The target was a putative adenylate kinase from Pyrococcus abyssi.

Target sequence: MLIAITGTPGVGKTTIAKLLAEKLGYEYVNLRDFALEKGCGREVDGEVEVEIDELAYFVEKELKDRNVVLDGHLSHLMPVDLVVVLRAHPRIIGERLRERGYSKEKIGENVEAELVDAILIEAIDEHENVIEVDTTNKTPEEIVEEIIGLIKSGVKRRVGIVDWSEVYDEIIPYLRLGGE

Starting minibinder: SIKEPILRYMIVIVDLLIKYNLDVEEELDELQKPVEKAKENGLGEEELEEFKEAAEKLQKKLKEMIEKTEDPIERYNEKKIDYMLDLFFRLTEN

A model of the two together, with the target as the first chain:
Amino acid sequence: MLIAITGTPGVGKTTIAKLLAEKLGYEYVNLRDFALEKGCGREVDGEVEVEIDELAYFVEKELKDRNVVLDGHLSHLMPVDLVVVLRAHPRIIGERLRERGYSKEKIGENVEAELVDAILIEAIDEHENVIEVDTTNKTPEEIVEEIIGLIKSGVKRRVGIVDWSEVYDEIIPYLRLGGE
Amino acid sequence: SIKEPILRYMIVIVDLLIKYNLDVEEELDELQKPVEKAKENGLGEEELEEFKEAAEKLQKKLKEMIEKTEDPIERYNEKKIDYMLDLFFRLTEN
Repeated sequence: MLIAITGTPGVGKTTIAKLLAEKLGYEYVNLRDFALEKGCGREVDGEVEVEIDELAYFVEKELKDRNVVLDGHLSHLMPVDLVVVLRAHPRIIGERLRERGYSKEKIGENVEAELVDAILIEAIDEHENVIEVDTTNKTPEEIVEEIIGLIKSGVKRRVGIVDWSEVYDEIIPYLRLGGE
Repeated sequence: SIKEPILRYMIVIVDLLIKYNLDVEEELDELQKPVEKAKENGLGEEELEEFKEAAEKLQKKLKEMIEKTEDPIERYNEKKIDYMLDLFFRLTEN
């Protein structure tokens, strides 16, 4: 089974994906590293730009018949069996990205994307099997046990469980005002 | 100033409507006009009222669309915008 772990940059995907793979006995694959290895990604300003159709080809060819947790904020665009969309309070995303040294522009872009459910909307467009998980104020262990519980219960779709518009005032400082 | 955060929220709404590409072109145009004016001159009371009127029309149409839309993804998108408009109205009442 090929499971995508996706979410807005700063949501904590890698920690969750590695622990989930360990608990399931699955392989861990980082999509960014996979894209670079296959020659379908290139680094631009500390990020990897990818050709989505070419990357999807390699994912299908090499990963589809394996037990893999696929980690990346583009992994929900890949031909996977299940998409797990991690959500986090946009203020927490903003704080984490600032601590990592992201530019004000990149912080705002990602906080705004989380506010408007961008990753979730994209995942639903591509897949029927989508589970949304709120990571706010939870340990990695709690989050992974929730994911495993949903999988074991046969849940294939759970969406619309967070509403960041209620916390708008808390995220204003991170918004890209004036096109920054 | 409270006007700056409000203008930015209006912009997020317009951008989301463009991304959703819903069958609401007239309502979208009506929302965009006051936003573009406010971008040039700052958010004034006239632009805010113009956006509010357009937002009310859009929300009325969305509520009808939500009752009839069968596609669960399109219905989710309509619901997300509807909820964001509710928040806009609360922020601009007082």

All structures were computer models, and every effect on binding was predicted from them rather than measured.

## Mutant 1

Val12Ile/Asp15Glu/Asn77Lys/Tyr83Lys was predicted to bind far more tightly than the starting binder and became the working design. In binder helix 4, Tyr83 had rested against target Ser165; lysine kept that contact and added a salt bridge to target Asp163. In helix 1, residue 12 moved from target Val116 to Glu112, while the binder's Glu15 and Lys77 made little or no contact.

The pose also shifted, pairing binder Arg90 with target Glu166. Matching positive charges to this acidic loop probably helped, although no mutation could be credited alone.

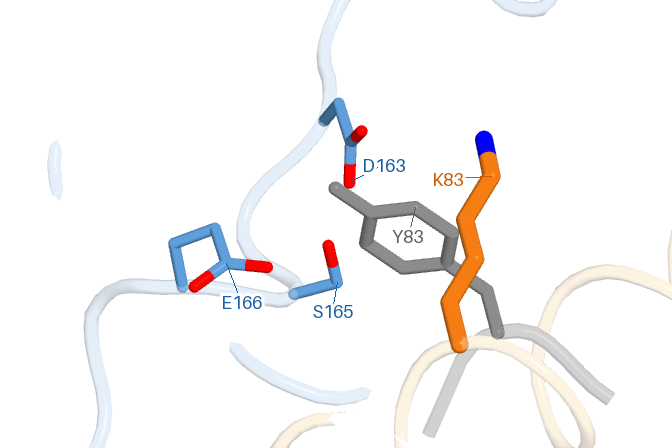
Tyr83Lys beside target Asp163, Ser165 and Glu166, with the old side chain gray, the new one orange and target residues blue. Dashes in these pictures mark polar contacts in a single prediction; a bond that most other predictions lack is treated as absent in the text.

## Mutant 2

Ile81Ala, in helix 4, was predicted to bind more tightly and was kept. Neither side chain had a steady contact with the target, so the effect was presumably indirect. Elsewhere, binder Ile12 reached target Leu115, and binder Lys19 settled against target Ala118 and Glu122.

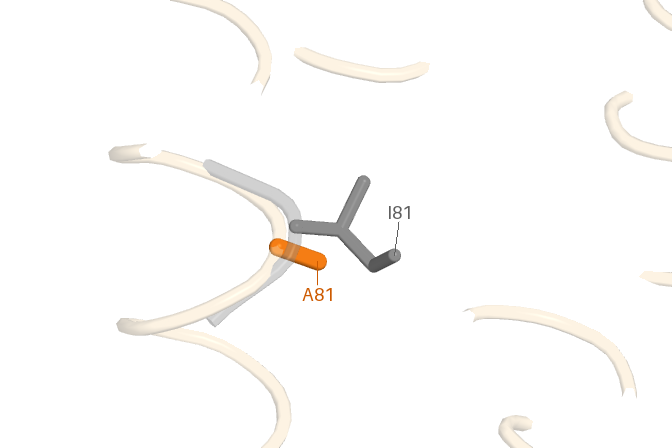
Ile81Ala, with no target residue near enough to draw.

## Mutant 3

Tyr9Val/Ile73Leu/Arg90Lys left predicted binding about the same and was set aside. Binder Val9 retained tyrosine's packing and backbone hydrogen bond with target Tyr168, and Lys90 preserved the salt bridge to target Glu166. Binder residue 73 stayed on target Ile124, exchanging Arg157 for Asp125. Much of the chemistry was thus conserved.

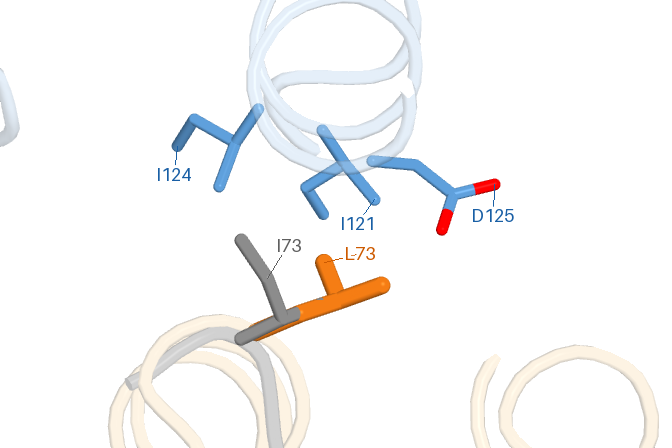
Ile73Leu near target Ile121, Ile124 and Asp125, with the old binder overlaid on the new pose.

## Mutant 4

Ser1His/Ile12Arg was predicted to bind far more weakly and was rejected. Binder Ser1 had no steady partner, whereas Ile12 had nestled against target Glu112, Leu115 and Tyr168. That made position 12 the likelier cause, but the mutant could not be placed reliably on the target.

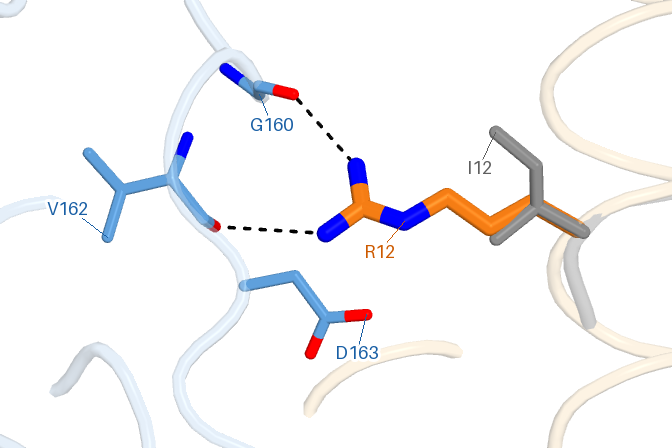
Ile12Arg near target Gly160, Val162 and Asp163, with the old binder overlaid on the new pose.

## Mutant 5

Ile12Arg alone was also predicted to bind far more weakly, again without a dependable pose, and was discarded. This mutation was therefore sufficient for the loss. Although arginine might have paired with target Glu112, a long, charged side chain probably fitted poorly against the nonpolar surfaces of target Leu115 and Tyr168.

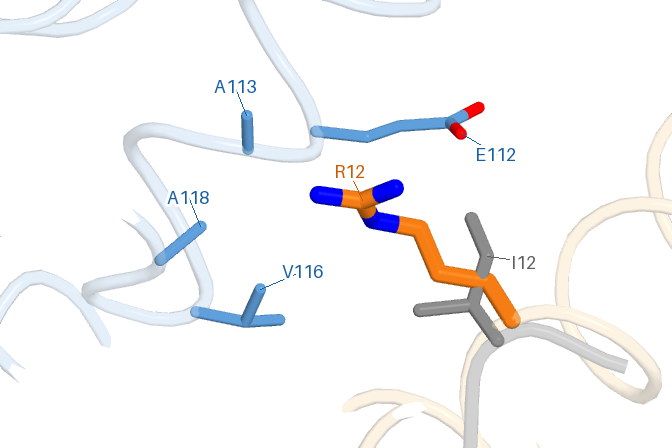
Ile12Arg near target Glu112, Ala113, Val116 and Ala118, with the old binder overlaid on the new pose.

## Mutant 6

Tyr20Gln made little difference to predicted binding, so tyrosine stayed. From helix 1, it had hydrogen-bonded to the backbone of target Val116 and leaned on Ile121, which glutamine only grazed. A new contact between binder Tyr76 and target Asp117 may have offset some of the loss.

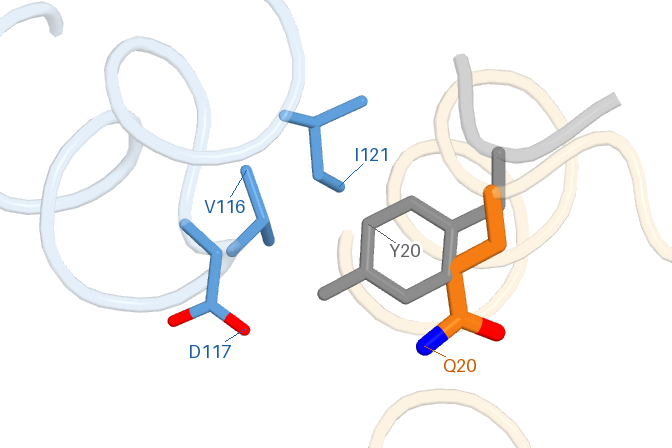
Tyr20Gln beside target Val116, Asp117 and Ile121.

## Mutant 7

With Tyr9Phe, the binder was predicted to bind more weakly, and the mutation was dropped. Phenylalanine still lay against target Tyr168, but the backbone hydrogen bond disappeared, as did binder Pro5's contact with target Ile172. The missing hydroxyl was an incomplete explanation, since valine had been tolerated in mutant 3; the helix may instead have sat differently.

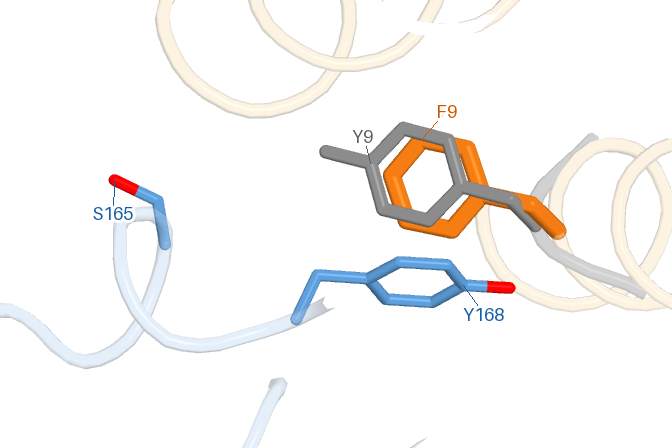
Tyr9Phe beside target Ser165 and Tyr168.

## Mutant 8

Lys19Gln/Ile73Val was predicted to bind more tightly and became the working design. Binder residue 19 gave up a salt bridge with target Glu122 for a hydrogen bond to the backbone of Ala118. The smaller Val73 kept its contact with target Ile124 but left Arg157. Exposed salt bridges often contribute little, so the exchange at 19 may have paid, but the two mutations were not separated.

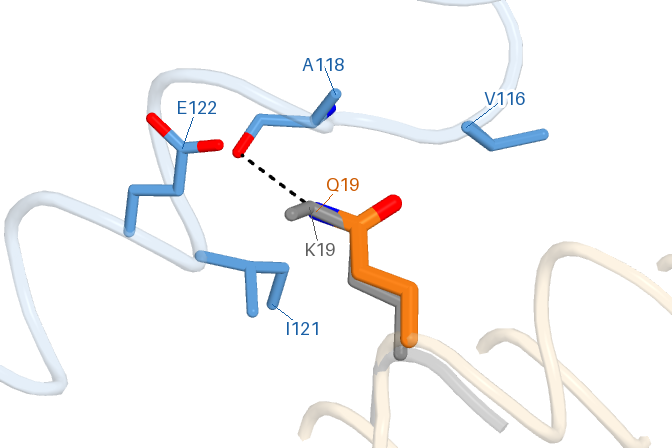
Lys19Gln beside target Val116, Ala118, Ile121 and Glu122.

## Mutant 9

Tyr9Met/Gln19His/Glu93Ser was predicted to bind about as tightly and was not adopted. Binder Met9 touched target Tyr168 without the backbone hydrogen bond, His19 lost the bond to target Ala118, and binder position 93 remained out of contact. Neither bond appeared indispensable, though a new one from binder Arg8 to the backbone of target Arg176 may have compensated.

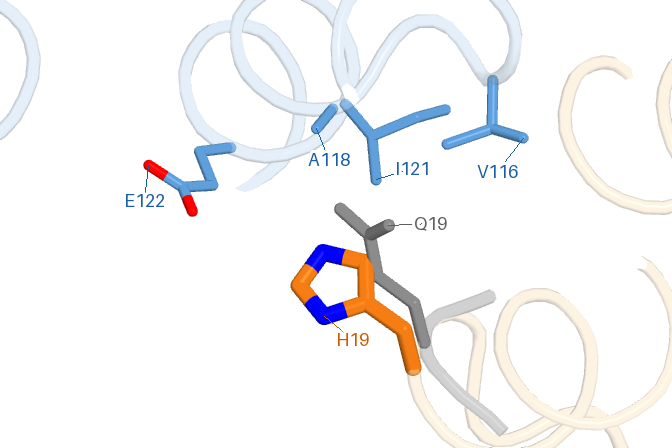
Gln19His beside target Val116, Ala118, Ile121 and Glu122.

## Mutant 10

Glu4Ser/Arg8Asn/Lys80Val/Lys83Arg was predicted to bind far more weakly, gave no trustworthy pose and was rejected. Binder Glu4 had been peripheral, but Arg8, Lys80 and Lys83 had formed salt bridges with target Glu112, Asp117 and Asp163, respectively. Lys80 had also hydrogen-bonded to the backbone of target Leu115. Since position 83 stayed positive, the charges removed at 8 and 80 were the main suspects.

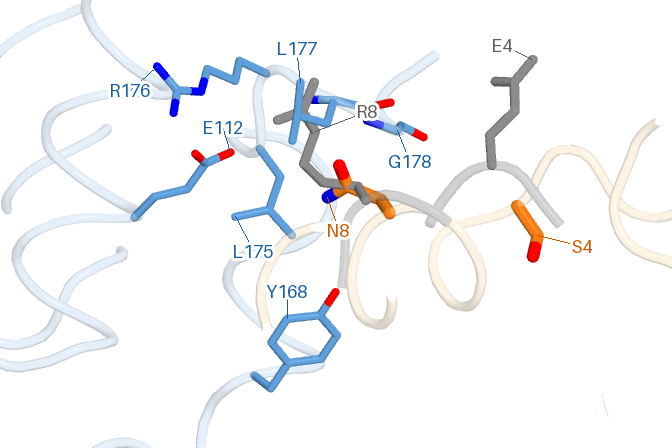
Arg8Asn and Glu4Ser near target Glu112, Tyr168, Arg176 and Leu177.

## Mutant 11

Predicted binding was essentially unchanged by Tyr20His/Leu87Lys, and the working design stood. Binder Lys87 formed a salt bridge with target Asp169, where leucine had only skimmed the surface. His20 stayed on target Ile121 but lost the hydrogen bond to Val116, and binder Gln19 let go of target Ala118. Gains and losses plausibly cancelled.

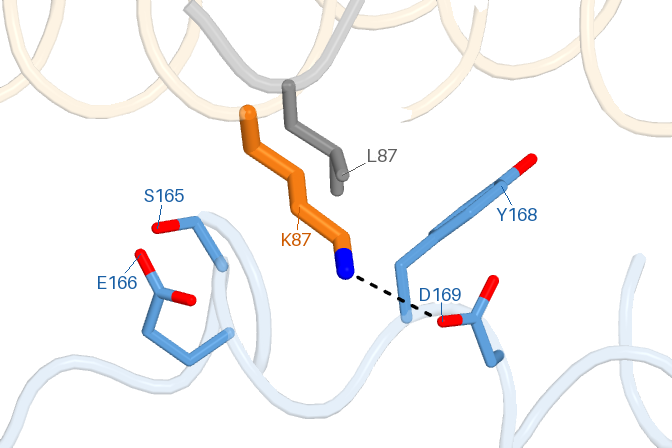
Leu87Lys beside target Ser165, Glu166, Tyr168 and Asp169.

## Mutant 12

Pro5Leu/Arg8Tyr/Lys80Val was predicted to bind far more weakly and was discarded, with no reliable complex to inspect. Binder Pro5 had lain against target Ile172 and Leu177. As in mutant 10, the replacements at 8 and 80 could not form salt bridges with target Glu112 and Asp117. This reinforced the suspicion without showing which position mattered more.

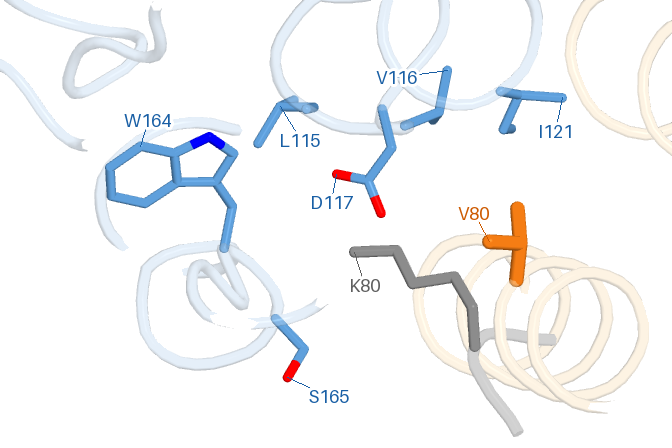
Lys80Val near target Leu115, Val116, Asp117 and Ser165.

## Mutant 13

Pro5Val/Gln19Phe had no clear effect on predicted binding and was not kept. Binder Phe19 spread across target Ala118, Ile121 and Glu122, perhaps making up in packing for glutamine's hydrogen bond. Binder Val5 held on to target Ile172 but lost Leu177 and the backbone bond to Tyr168.

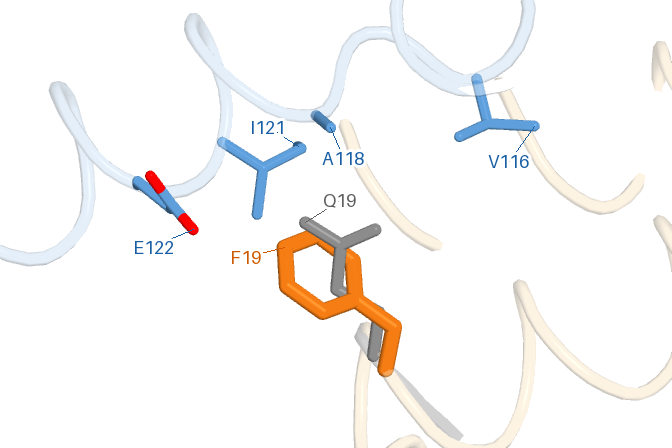
Gln19Phe beside target Val116, Ala118, Ile121 and Glu122.

## Mutant 14

Pro5Ala was predicted to bind much like the working design, which kept its proline. Alanine preserved the backbone hydrogen bond to target Tyr168 but no longer reached Ile172 or Leu177, suggesting that the ring's packing was dispensable.

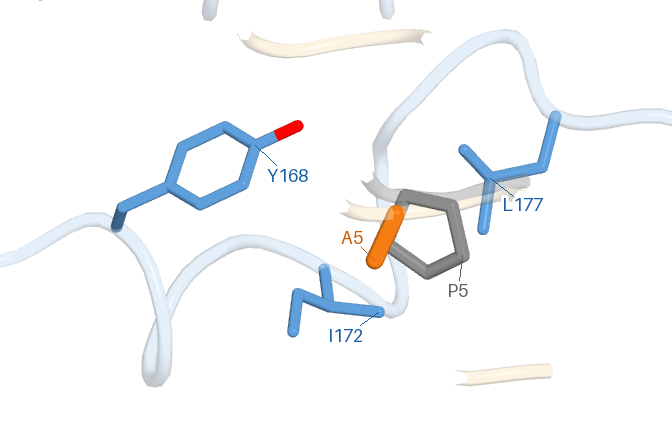
Pro5Ala beside target Tyr168, Ile172 and Leu177.

## Mutant 15

Leu16Ala/Met84Leu/Leu87Val was predicted to bind slightly more tightly and was carried forward. Binder Ala16 still touched target Val116, and Leu84 now sat against it where methionine had only brushed it. Binder Val87 likewise made firmer contact with target Ser165 and Glu166. The shorter side chains may together have allowed a snugger fit.

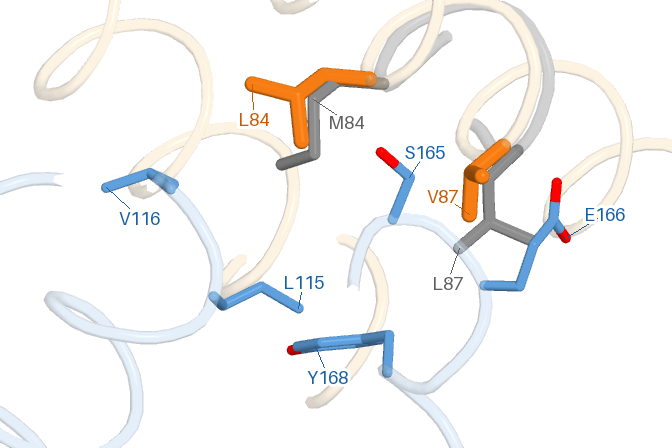
Leu87Val and Met84Leu near target Leu115, Val116, Ser165, Glu166 and Tyr168.

## Mutant 16

Gln19Phe/Glu93Ala left predicted binding roughly level and was set aside. Binder Phe19 again traded the hydrogen bond to target Ala118 for broader packing, while position 93 stayed off the interface. This stretch of target helix seemed to accept either an amide or an aromatic ring.

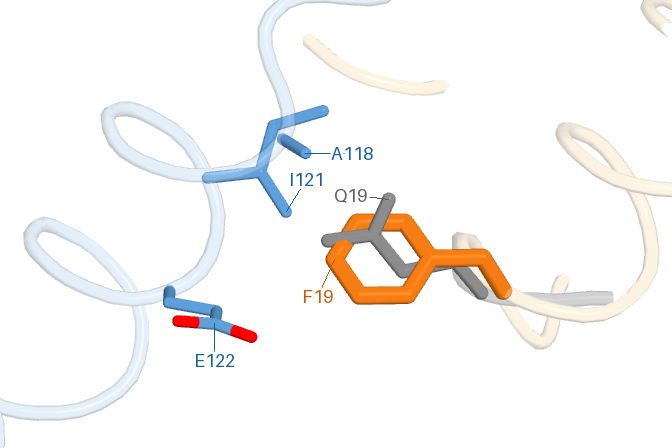
Gln19Phe beside target Ala118, Ile121 and Glu122.

## Mutant 17

Glu4Ala/Asn21Gly/Glu40Lys/Phe51Tyr was predicted to bind about equally and was not adopted. Binder Ala4 made a nonpolar contact with target Leu177, which glutamate had scarcely reached. The other mutations, in a binder loop and helices 2 and 3, had no steady target contact before or after.

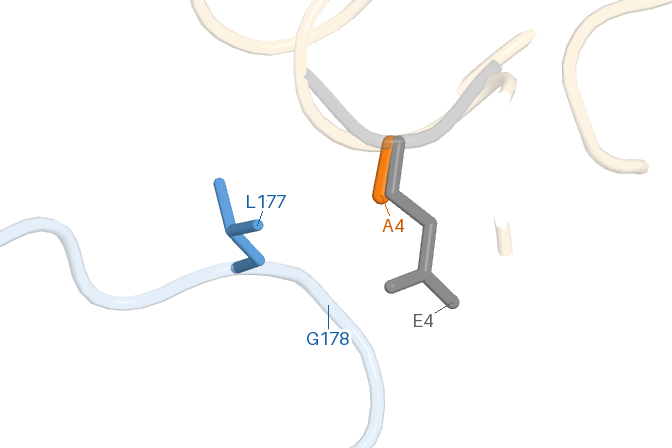
Glu4Ala beside target Leu177 and Gly178.

## The final design

The best design was mutant 15, which also carried the mutations of mutants 1, 2 and 8. It had a confidently modelled interface and was predicted to bind far more tightly than the starting binder.

Final sequence: SIKEPILRYMIIIVEALIQYNLDVEEELDELQKPVEKAKENGLGEEELEEFKEAAEKLQKKLKEMIEKTEDPVERYKEKKADKLLDVFFRLTEN

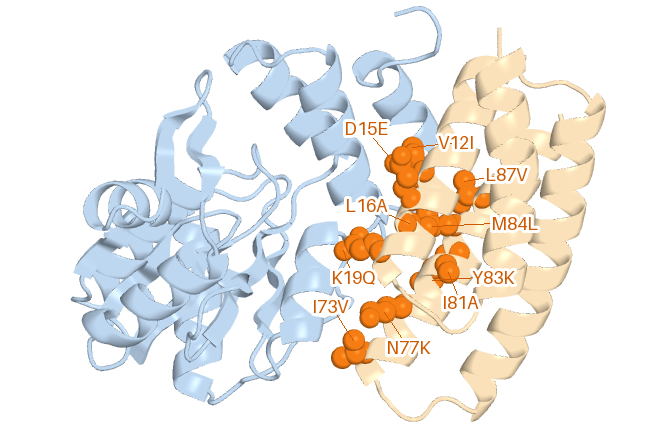
The final complex, with the target pale blue, the binder pale orange and side chains differing from the start as orange spheres.

## What the target wanted

The predictions favored positive side chains opposite the target's acidic residues: binder Arg8, Lys77, Lys80, Lys83 and Arg90 paired with target Glu112, Asp125, Asp117, Asp163 and Glu166, respectively. More salt bridges were not automatically better, as the lysines at binder positions 19 and 87 suggested.

They also favored compact nonpolar residues along helices 1 and 4, with binder Ile12 against target Glu112 and Tyr168, Ala16 and Leu84 against target Val116, Val73 against target Ile124, and Val87 against target Ser165. Binder Tyr9 combined packing and hydrogen bonding at target Tyr168, as did the untested Tyr76 at target Asp117. Binder positions 5, 19 and 20 tolerated some variety.

The changes to avoid, according to the predictions, were arginine at binder position 12, phenylalanine at 9 and, probably, removing the positive charges at 8 and 80 together.